Shaping a minibinder for a GntR family regulator

The target is a DNA-binding transcriptional regulator of the GntR family from Actinomycetota, possibly just one domain of it.

Target sequence: MPATPIYQQIMADIRTKIANGDLKPGDKLPSISELTVAYNCSAEPVKMAIRMLNTLGELQGHQGRGVYVPTGSAPRSRPQAM

Starting binder, a helical miniprotein of 64 residues: MSRVDREAYRELMRALDRAPERKKEIAREFVRIFEDSARAMSGNPSVAAFNLSMARSFRRVVAQ

The target's site is mostly helical, with greasy Tyr7, Met11, Met48, Met52 and Leu56, polar Gln8 and Thr55, and charged Arg15, Glu44 and Arg51, plus nearby loop residues such as Pro5. All structures and outcomes here are a computer model's predictions, not experimental measurements. Each step mutates the template, the best binder so far, and is compared with it.

1. Q: What happens when Ser37 goes to His in helix 2 and Phe50 to Lys in helix 3? A: The variant underperforms in silico. His37 rests against the target's Glu44 and Met48 but lacks serine's hydrogen bond to Glu44. Charged Lys50 abandons the ring's packing on target Pro5 and Tyr7, and binder Met41 leaves Glu44.

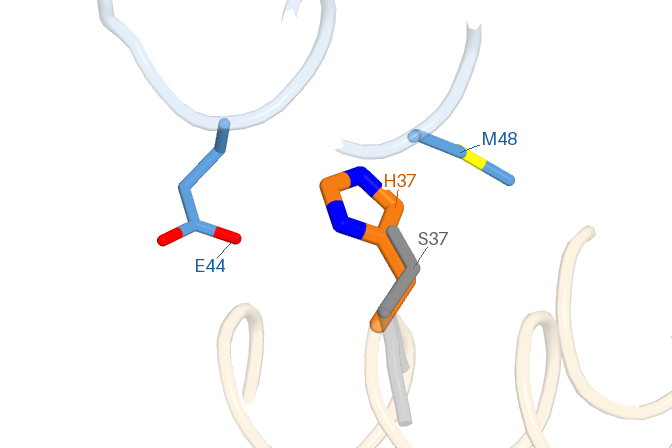
Ser37 to His beside Glu44 and Met48, with the old side chain gray, the new one orange and target residues blue. Only one of the repeated predictions is pictured each time, with dashes for its possible hydrogen bonds; some don't hold up in repeat predictions, and the text doesn't count them.

2. Q: How about Leu12 to Arg in helix 1, with Arg22 to Lys in the following loop? A: This is predicted to destabilize the complex severely, leaving no reliable binding arrangement. Leu12 normally touches the target's Met11 and Met52, probably a poor home for a charge. Arg22's hydrogen bond to the target's Thr55 backbone is also at stake.

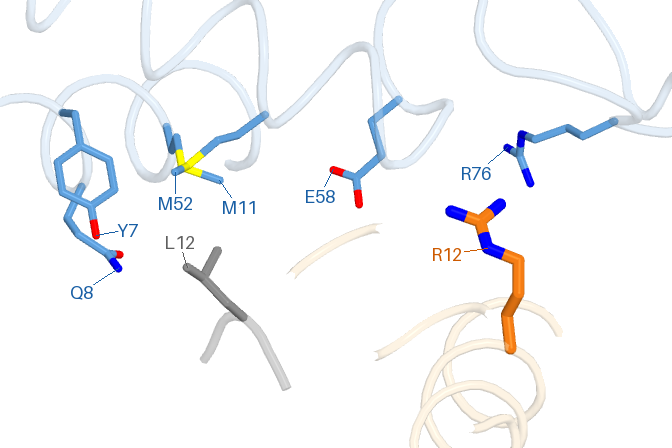
Leu12 to Arg, overlaid on the template's pose, with target Tyr7, Gln8, Met11, Met52, Glu58 and Arg76.

3. Q: And Leu12 to Tyr, with Met54 to Ile in helix 3? A: It underperforms badly in silico and cannot be placed with confidence. Met54 only grazes target Tyr7, so suspicion falls on tyrosine's bulk and hydroxyl against the target's methionines, though neither mutation is tested alone.

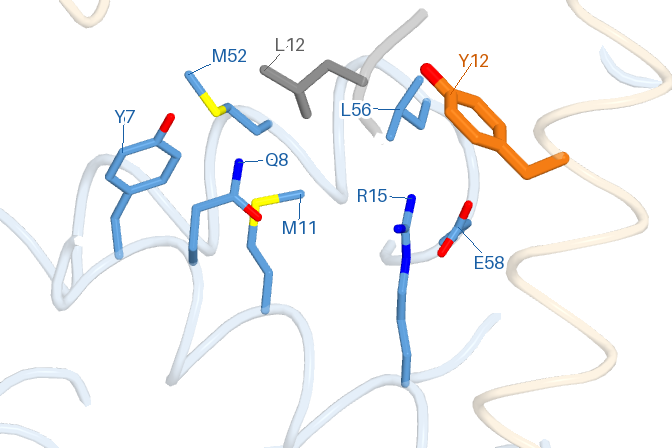
Leu12 to Tyr, overlaid on the template's pose, with target residues including Met11 and Met52.

4. Q: What do Phe34 to Gln and Ser37 to Asn do in helix 2? A: The prediction is strong destabilization, with no trustworthy pose. In the template, Phe34 lies against the target's Tyr7, Met48 and Met52, a nonpolar surface that an amide likely covers poorly. Asparagine may also disturb Ser37's hydrogen bond to target Glu44.

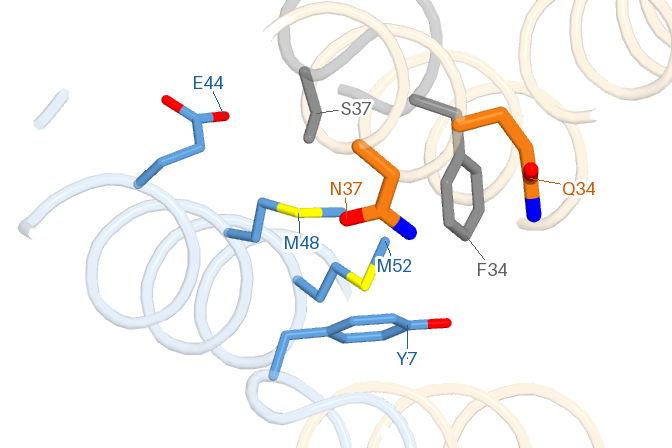
Phe34 to Gln and Ser37 to Asn, overlaid on the template's pose, with target Tyr7, Glu44, Met48 and Met52.

5. Q: What about Arg32 to Gln and Asp36 to Glu, also in helix 2? A: The pair is predicted to destabilize the complex. Removing Arg32 takes a like charge away from the target's Arg51, but Asp36's salt bridge to that arginine disappears too. Neither new residue keeps a steady contact, the binder shifts, and its Arg22 lets go of the target's Thr55 backbone.

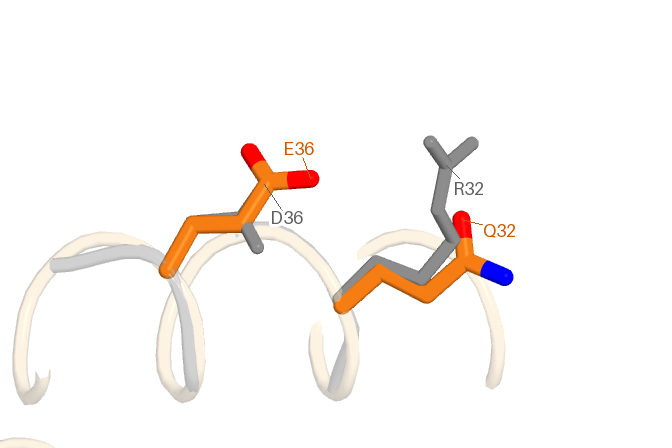
Arg32 to Gln and Asp36 to Glu, with the old binder overlaid on the new pose.

6. Q: How do Phe34 to Ser and Ser37 to Ala fare? A: They underperform by a wide margin in silico, and the binder's placement becomes uncertain. Serine is probably too small and polar to replace the ring on target Tyr7, Met48 and Met52, while alanine has no hydroxyl for target Glu44.

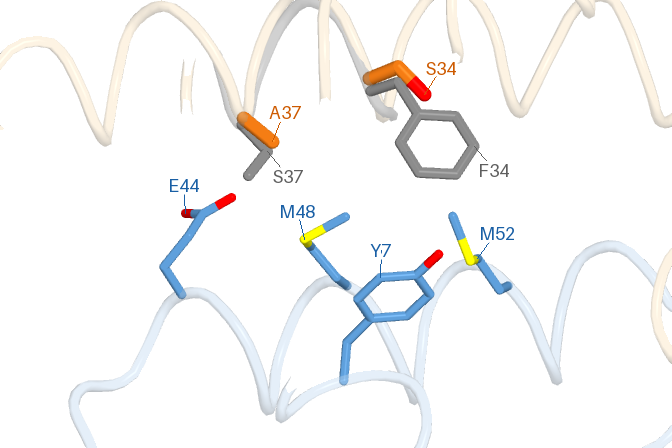
Phe34 to Ser and Ser37 to Ala, overlaid on the template's pose, with target Tyr7, Glu44, Met48 and Met52.

7. Q: What follows from Ile26 to Val and Ser37 to Asp in helix 2? A: The complex is predicted to be greatly destabilized. The shorter Val26 only brushes the target's Thr55 and Leu56, where isoleucine packs. Asp37 keeps target Met48 but loses Glu44, plausibly through charge repulsion, and binder Met41 loses Glu44 as well.

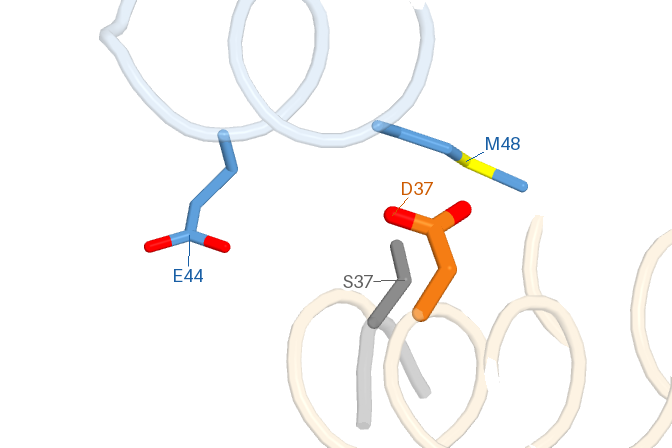
Ser37 to Asp with target Glu44 and Met48.

8. Q: What about Ala15 to Val in helix 1 and Glu21 to Gly in the loop? A: This variant outperforms in silico and becomes the template. Val15 keeps alanine's contact with target Leu56 and also reaches target Arg15, while position 21 has no steady contact either way. The contacts explain little, since binder Ala8 stops packing on target Gln8, Leu12 leaves target Met52, and Arg18 loses its salt bridge to target Glu58.

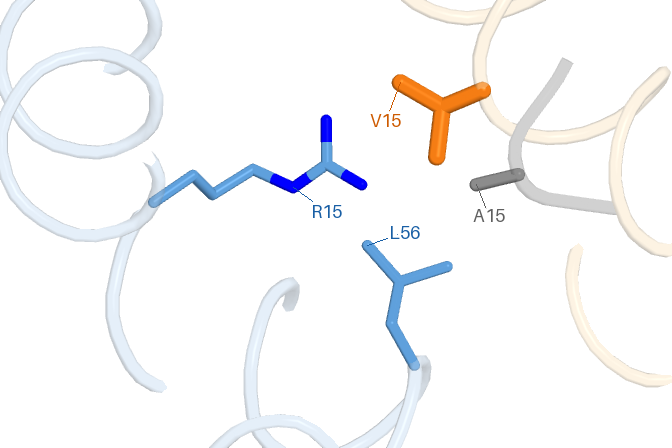
Ala15 to Val with target Arg15 and Leu56.

9. Q: How does the binder take Phe34 to Met and Phe50 to Leu? A: Heavy destabilization is predicted. Met34 holds target Met52 but gives up Tyr7 and Met48, and Leu50 comes off target Pro5 and Tyr7. Binder Arg22's hydrogen bond goes too. Both replacements are greasy, so the rings' shape seems to matter as well.

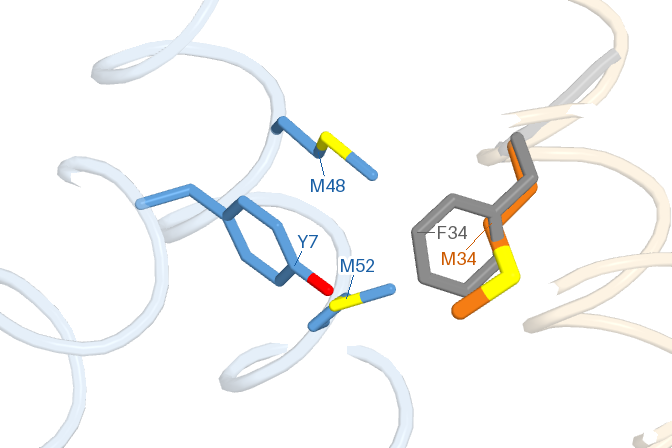
Phe34 to Met with target Tyr7, Met48 and Met52.

10. Q: What comes of Val15 to Ser, with Met41 to Glu in helix 2? A: These mutations are predicted to stabilize the complex, and both enter the template. Ser15 still touches target Leu56 and now hydrogen-bonds to target Arg15, which may suit this border between greasy and charged surface. Glu41, like methionine, rests on target Glu44, despite their shared charge. Binder Leu12 regains target Met52, and Val4 meets target Ala3.

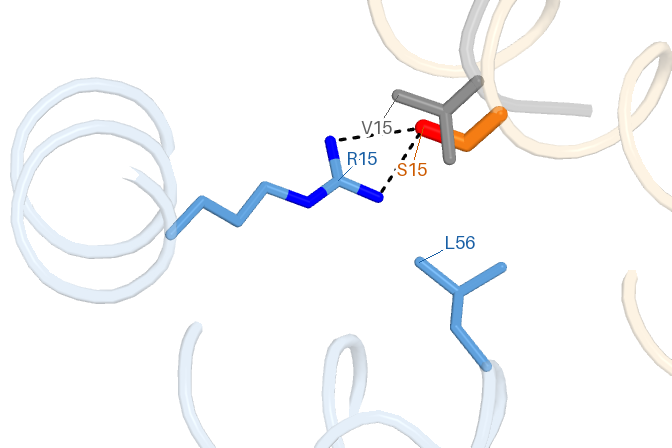
Val15 to Ser with target Arg15 and Leu56.

11. Q: And Glu7 to Tyr in helix 1, with Ile26 to Val? A: In silico, the variant underperforms. The new tyrosine merely skims the target's Thr4 and Gln8, where glutamate has no steady contact. Val26 keeps target Thr55 but loses Leu56, again suggesting that isoleucine's extra carbon is useful.

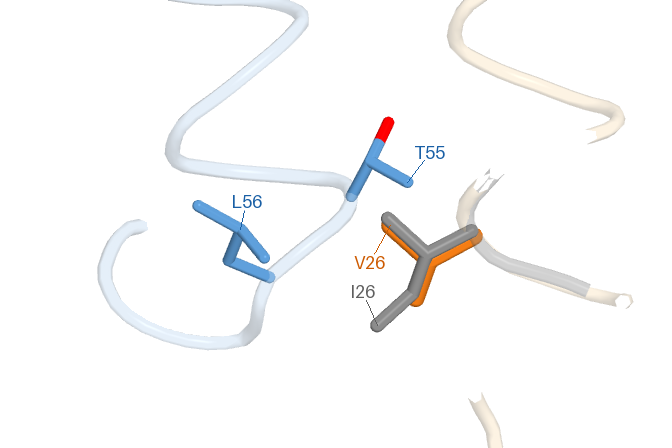
Ile26 to Val with target Thr55 and Leu56.

12. Q: What if Glu41 goes back to Met and Phe50 to Trp? A: The change is predicted to destabilize the complex. Position 41 still touches target Glu44, and Trp50 covers target Pro5 and Tyr7 as phenylalanine does, so the contacts offer no explanation.

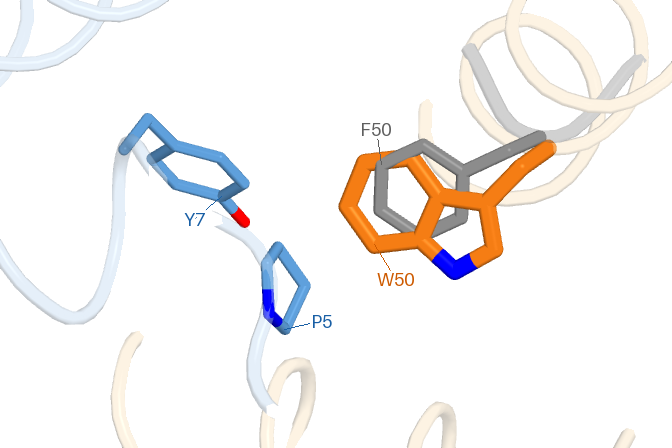
Phe50 to Trp with target Pro5 and Tyr7.

13. Q: How about Glu11 to Thr in helix 1 and Phe30 to Ile in helix 2? A: The result underperforms severely in silico, with no dependable pose. In the template, Glu11 leans on target Gln8, and Phe30 spans target Met52, Thr55 and Leu56. The smaller, branched replacements may not reach those partners.

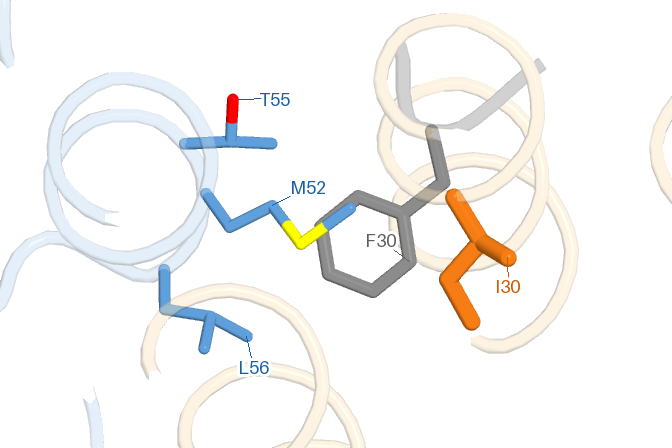
Phe30 to Ile, overlaid on the template's pose, with target Met52, Thr55 and Leu56.

14. Q: What do Ala8 to Leu in helix 1 and Asp36 to Glu bring? A: A large destabilization is predicted. Glu36 keeps the salt bridge to target Arg51 this time. Leu8 packs on target Tyr7 and Gln8, replacing alanine's Pro5 contact and backbone hydrogen bond to Gln8. Its bulk may pry helix 1 away, since binder Val4, Glu11 and Leu12 all lose contacts.

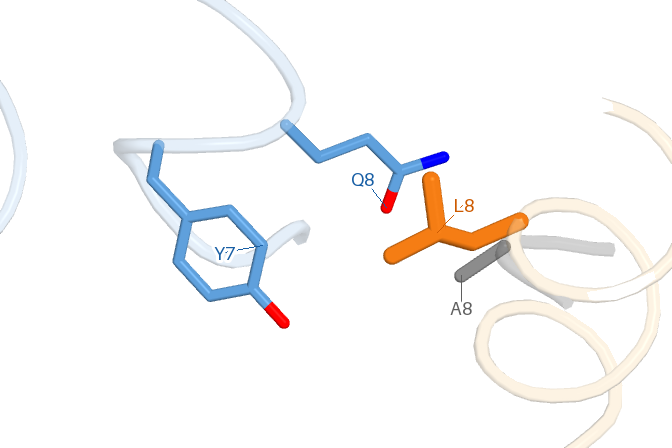
Ala8 to Leu with target Tyr7 and Gln8, the old binder overlaid on the new pose.

15. Q: What about Leu16 to Ile in helix 1, with Phe34 to Glu? A: This underperforms greatly in silico. The binder docks differently, with position 16 moving from the fringe of target Leu56 to Arg51. Glu34 hydrogen-bonds to target Tyr7 and touches Met52 but loses Met48, and its charge likely suits this greasy patch poorly.

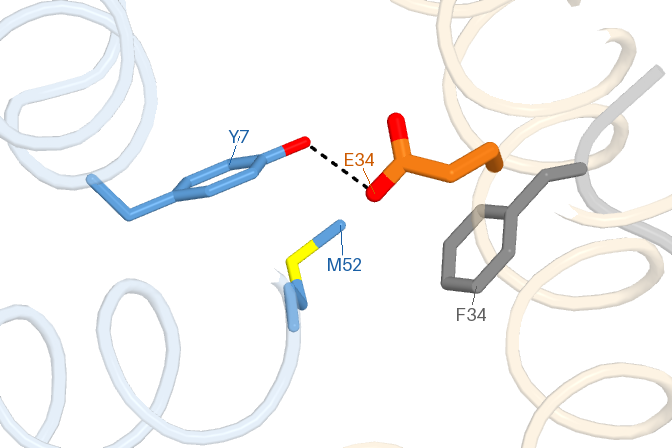
Phe34 to Glu with target Tyr7 and Met52, the old binder overlaid on the new pose.

16. Q: How do Ser15 to Glu and Phe34 to Tyr turn out? A: They are predicted to destabilize the complex sharply, and the pose changes. Glu15 could in principle pair with target Arg15, yet it loses both that residue and Leu56. Tyr34 keeps target Met52 but not Tyr7 or Met48, so even an added hydroxyl may be unwelcome.

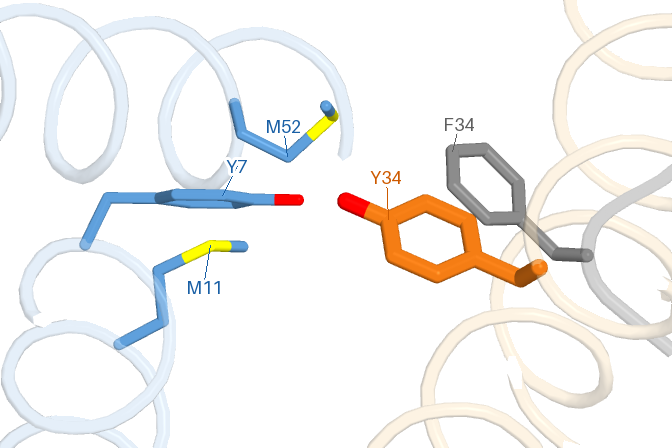
Phe34 to Tyr with target Tyr7, Met11 and Met52, the old binder overlaid on the new pose.

17. Q: What happens with Ile33 to Asn and Glu41 to Tyr in helix 2? A: The variant falls far behind in silico and adopts another pose. Ile33 packs on the target's Met48, Arg51 and Met52, whereas Asn33 keeps only Met52 and hydrogen-bonds to Arg15. Position 41 moves from target Glu44 to Pro75. Losing a greasy anchor may let the helix wander.

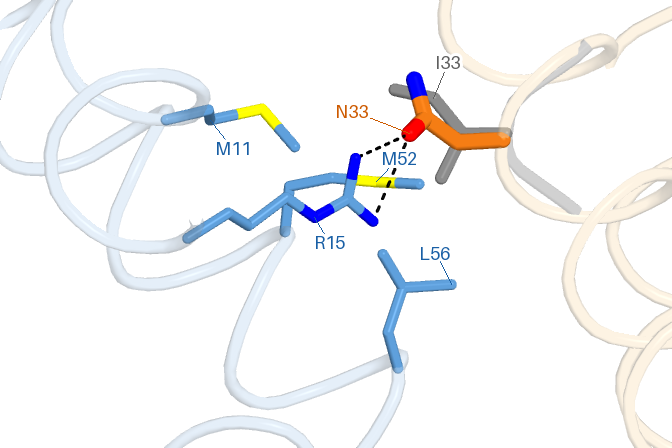
Ile33 to Asn with target Met11, Arg15, Met52 and Leu56, the old binder overlaid on the new pose.

18. Q: And Ala8 to Ser, with Ala19 to Gln in the loop? A: The pair outperforms in silico and joins the template. Ser8 preserves the backbone hydrogen bond to target Gln8, though it drops Pro5, and binder Val4 leaves target Ala3. Where alanine has no steady contact, Gln19 hydrogen-bonds to the target's Leu56 backbone, a plausible but unisolated source of the gain.

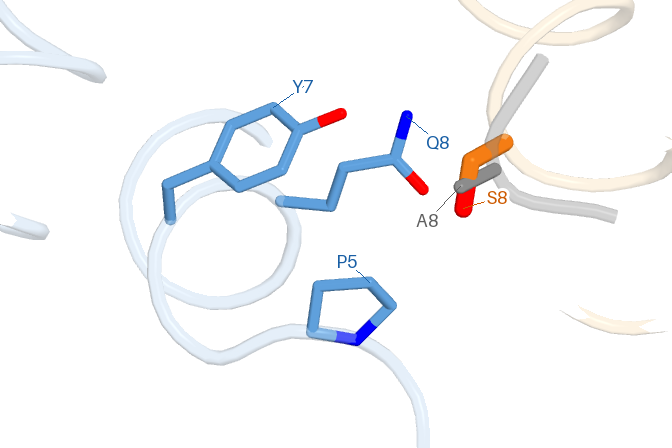
Ala8 to Ser with target Pro5, Tyr7 and Gln8.

The best design comes from step 18 and carries Ala8 to Ser, Ala15 to Ser, Ala19 to Gln, Glu21 to Gly and Met41 to Glu. It far outperforms the start in silico, with a confidently predicted interface.

Final sequence: MSRVDRESYRELMRSLDRQPGRKKEIAREFVRIFEDSARAESGNPSVAAFNLSMARSFRRVVAQ

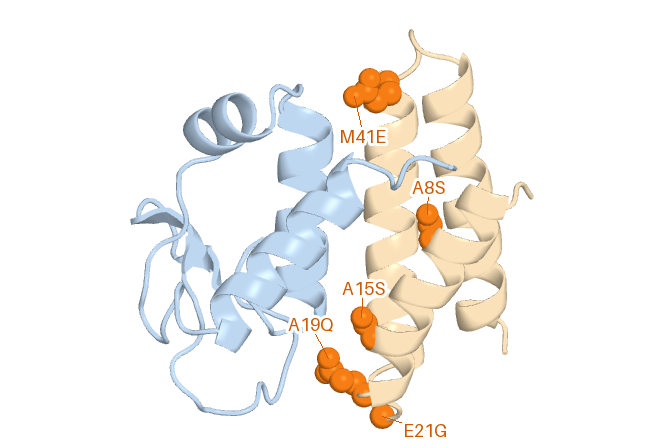
The whole final complex, target pale blue and binder pale orange, with side chains that differ from the start as orange spheres.

So what does this target want? Mutations come in pairs, so single positions are read by inference. The predictions favor keeping a greasy core of binder Leu12, Ile26, Phe30, Ile33 and Phe34 over the target's Tyr7, Met11, Met48, Met52, Thr55 and Leu56, with binder Phe50 on target Pro5 and Tyr7.

Around that core, they favor small side chains at binder positions 8, 15 and 37, where serines hydrogen-bond with target Gln8 (through backbone), Arg15 and Glu44. They also favor binder Gln19 and Arg22 reaching the target backbone at Leu56 and Thr55, and Asp36 opposite target Arg51. They disfavor charged or polar groups in the core, replacing the interface phenylalanines, shortening Ile26, and bulk at position 8.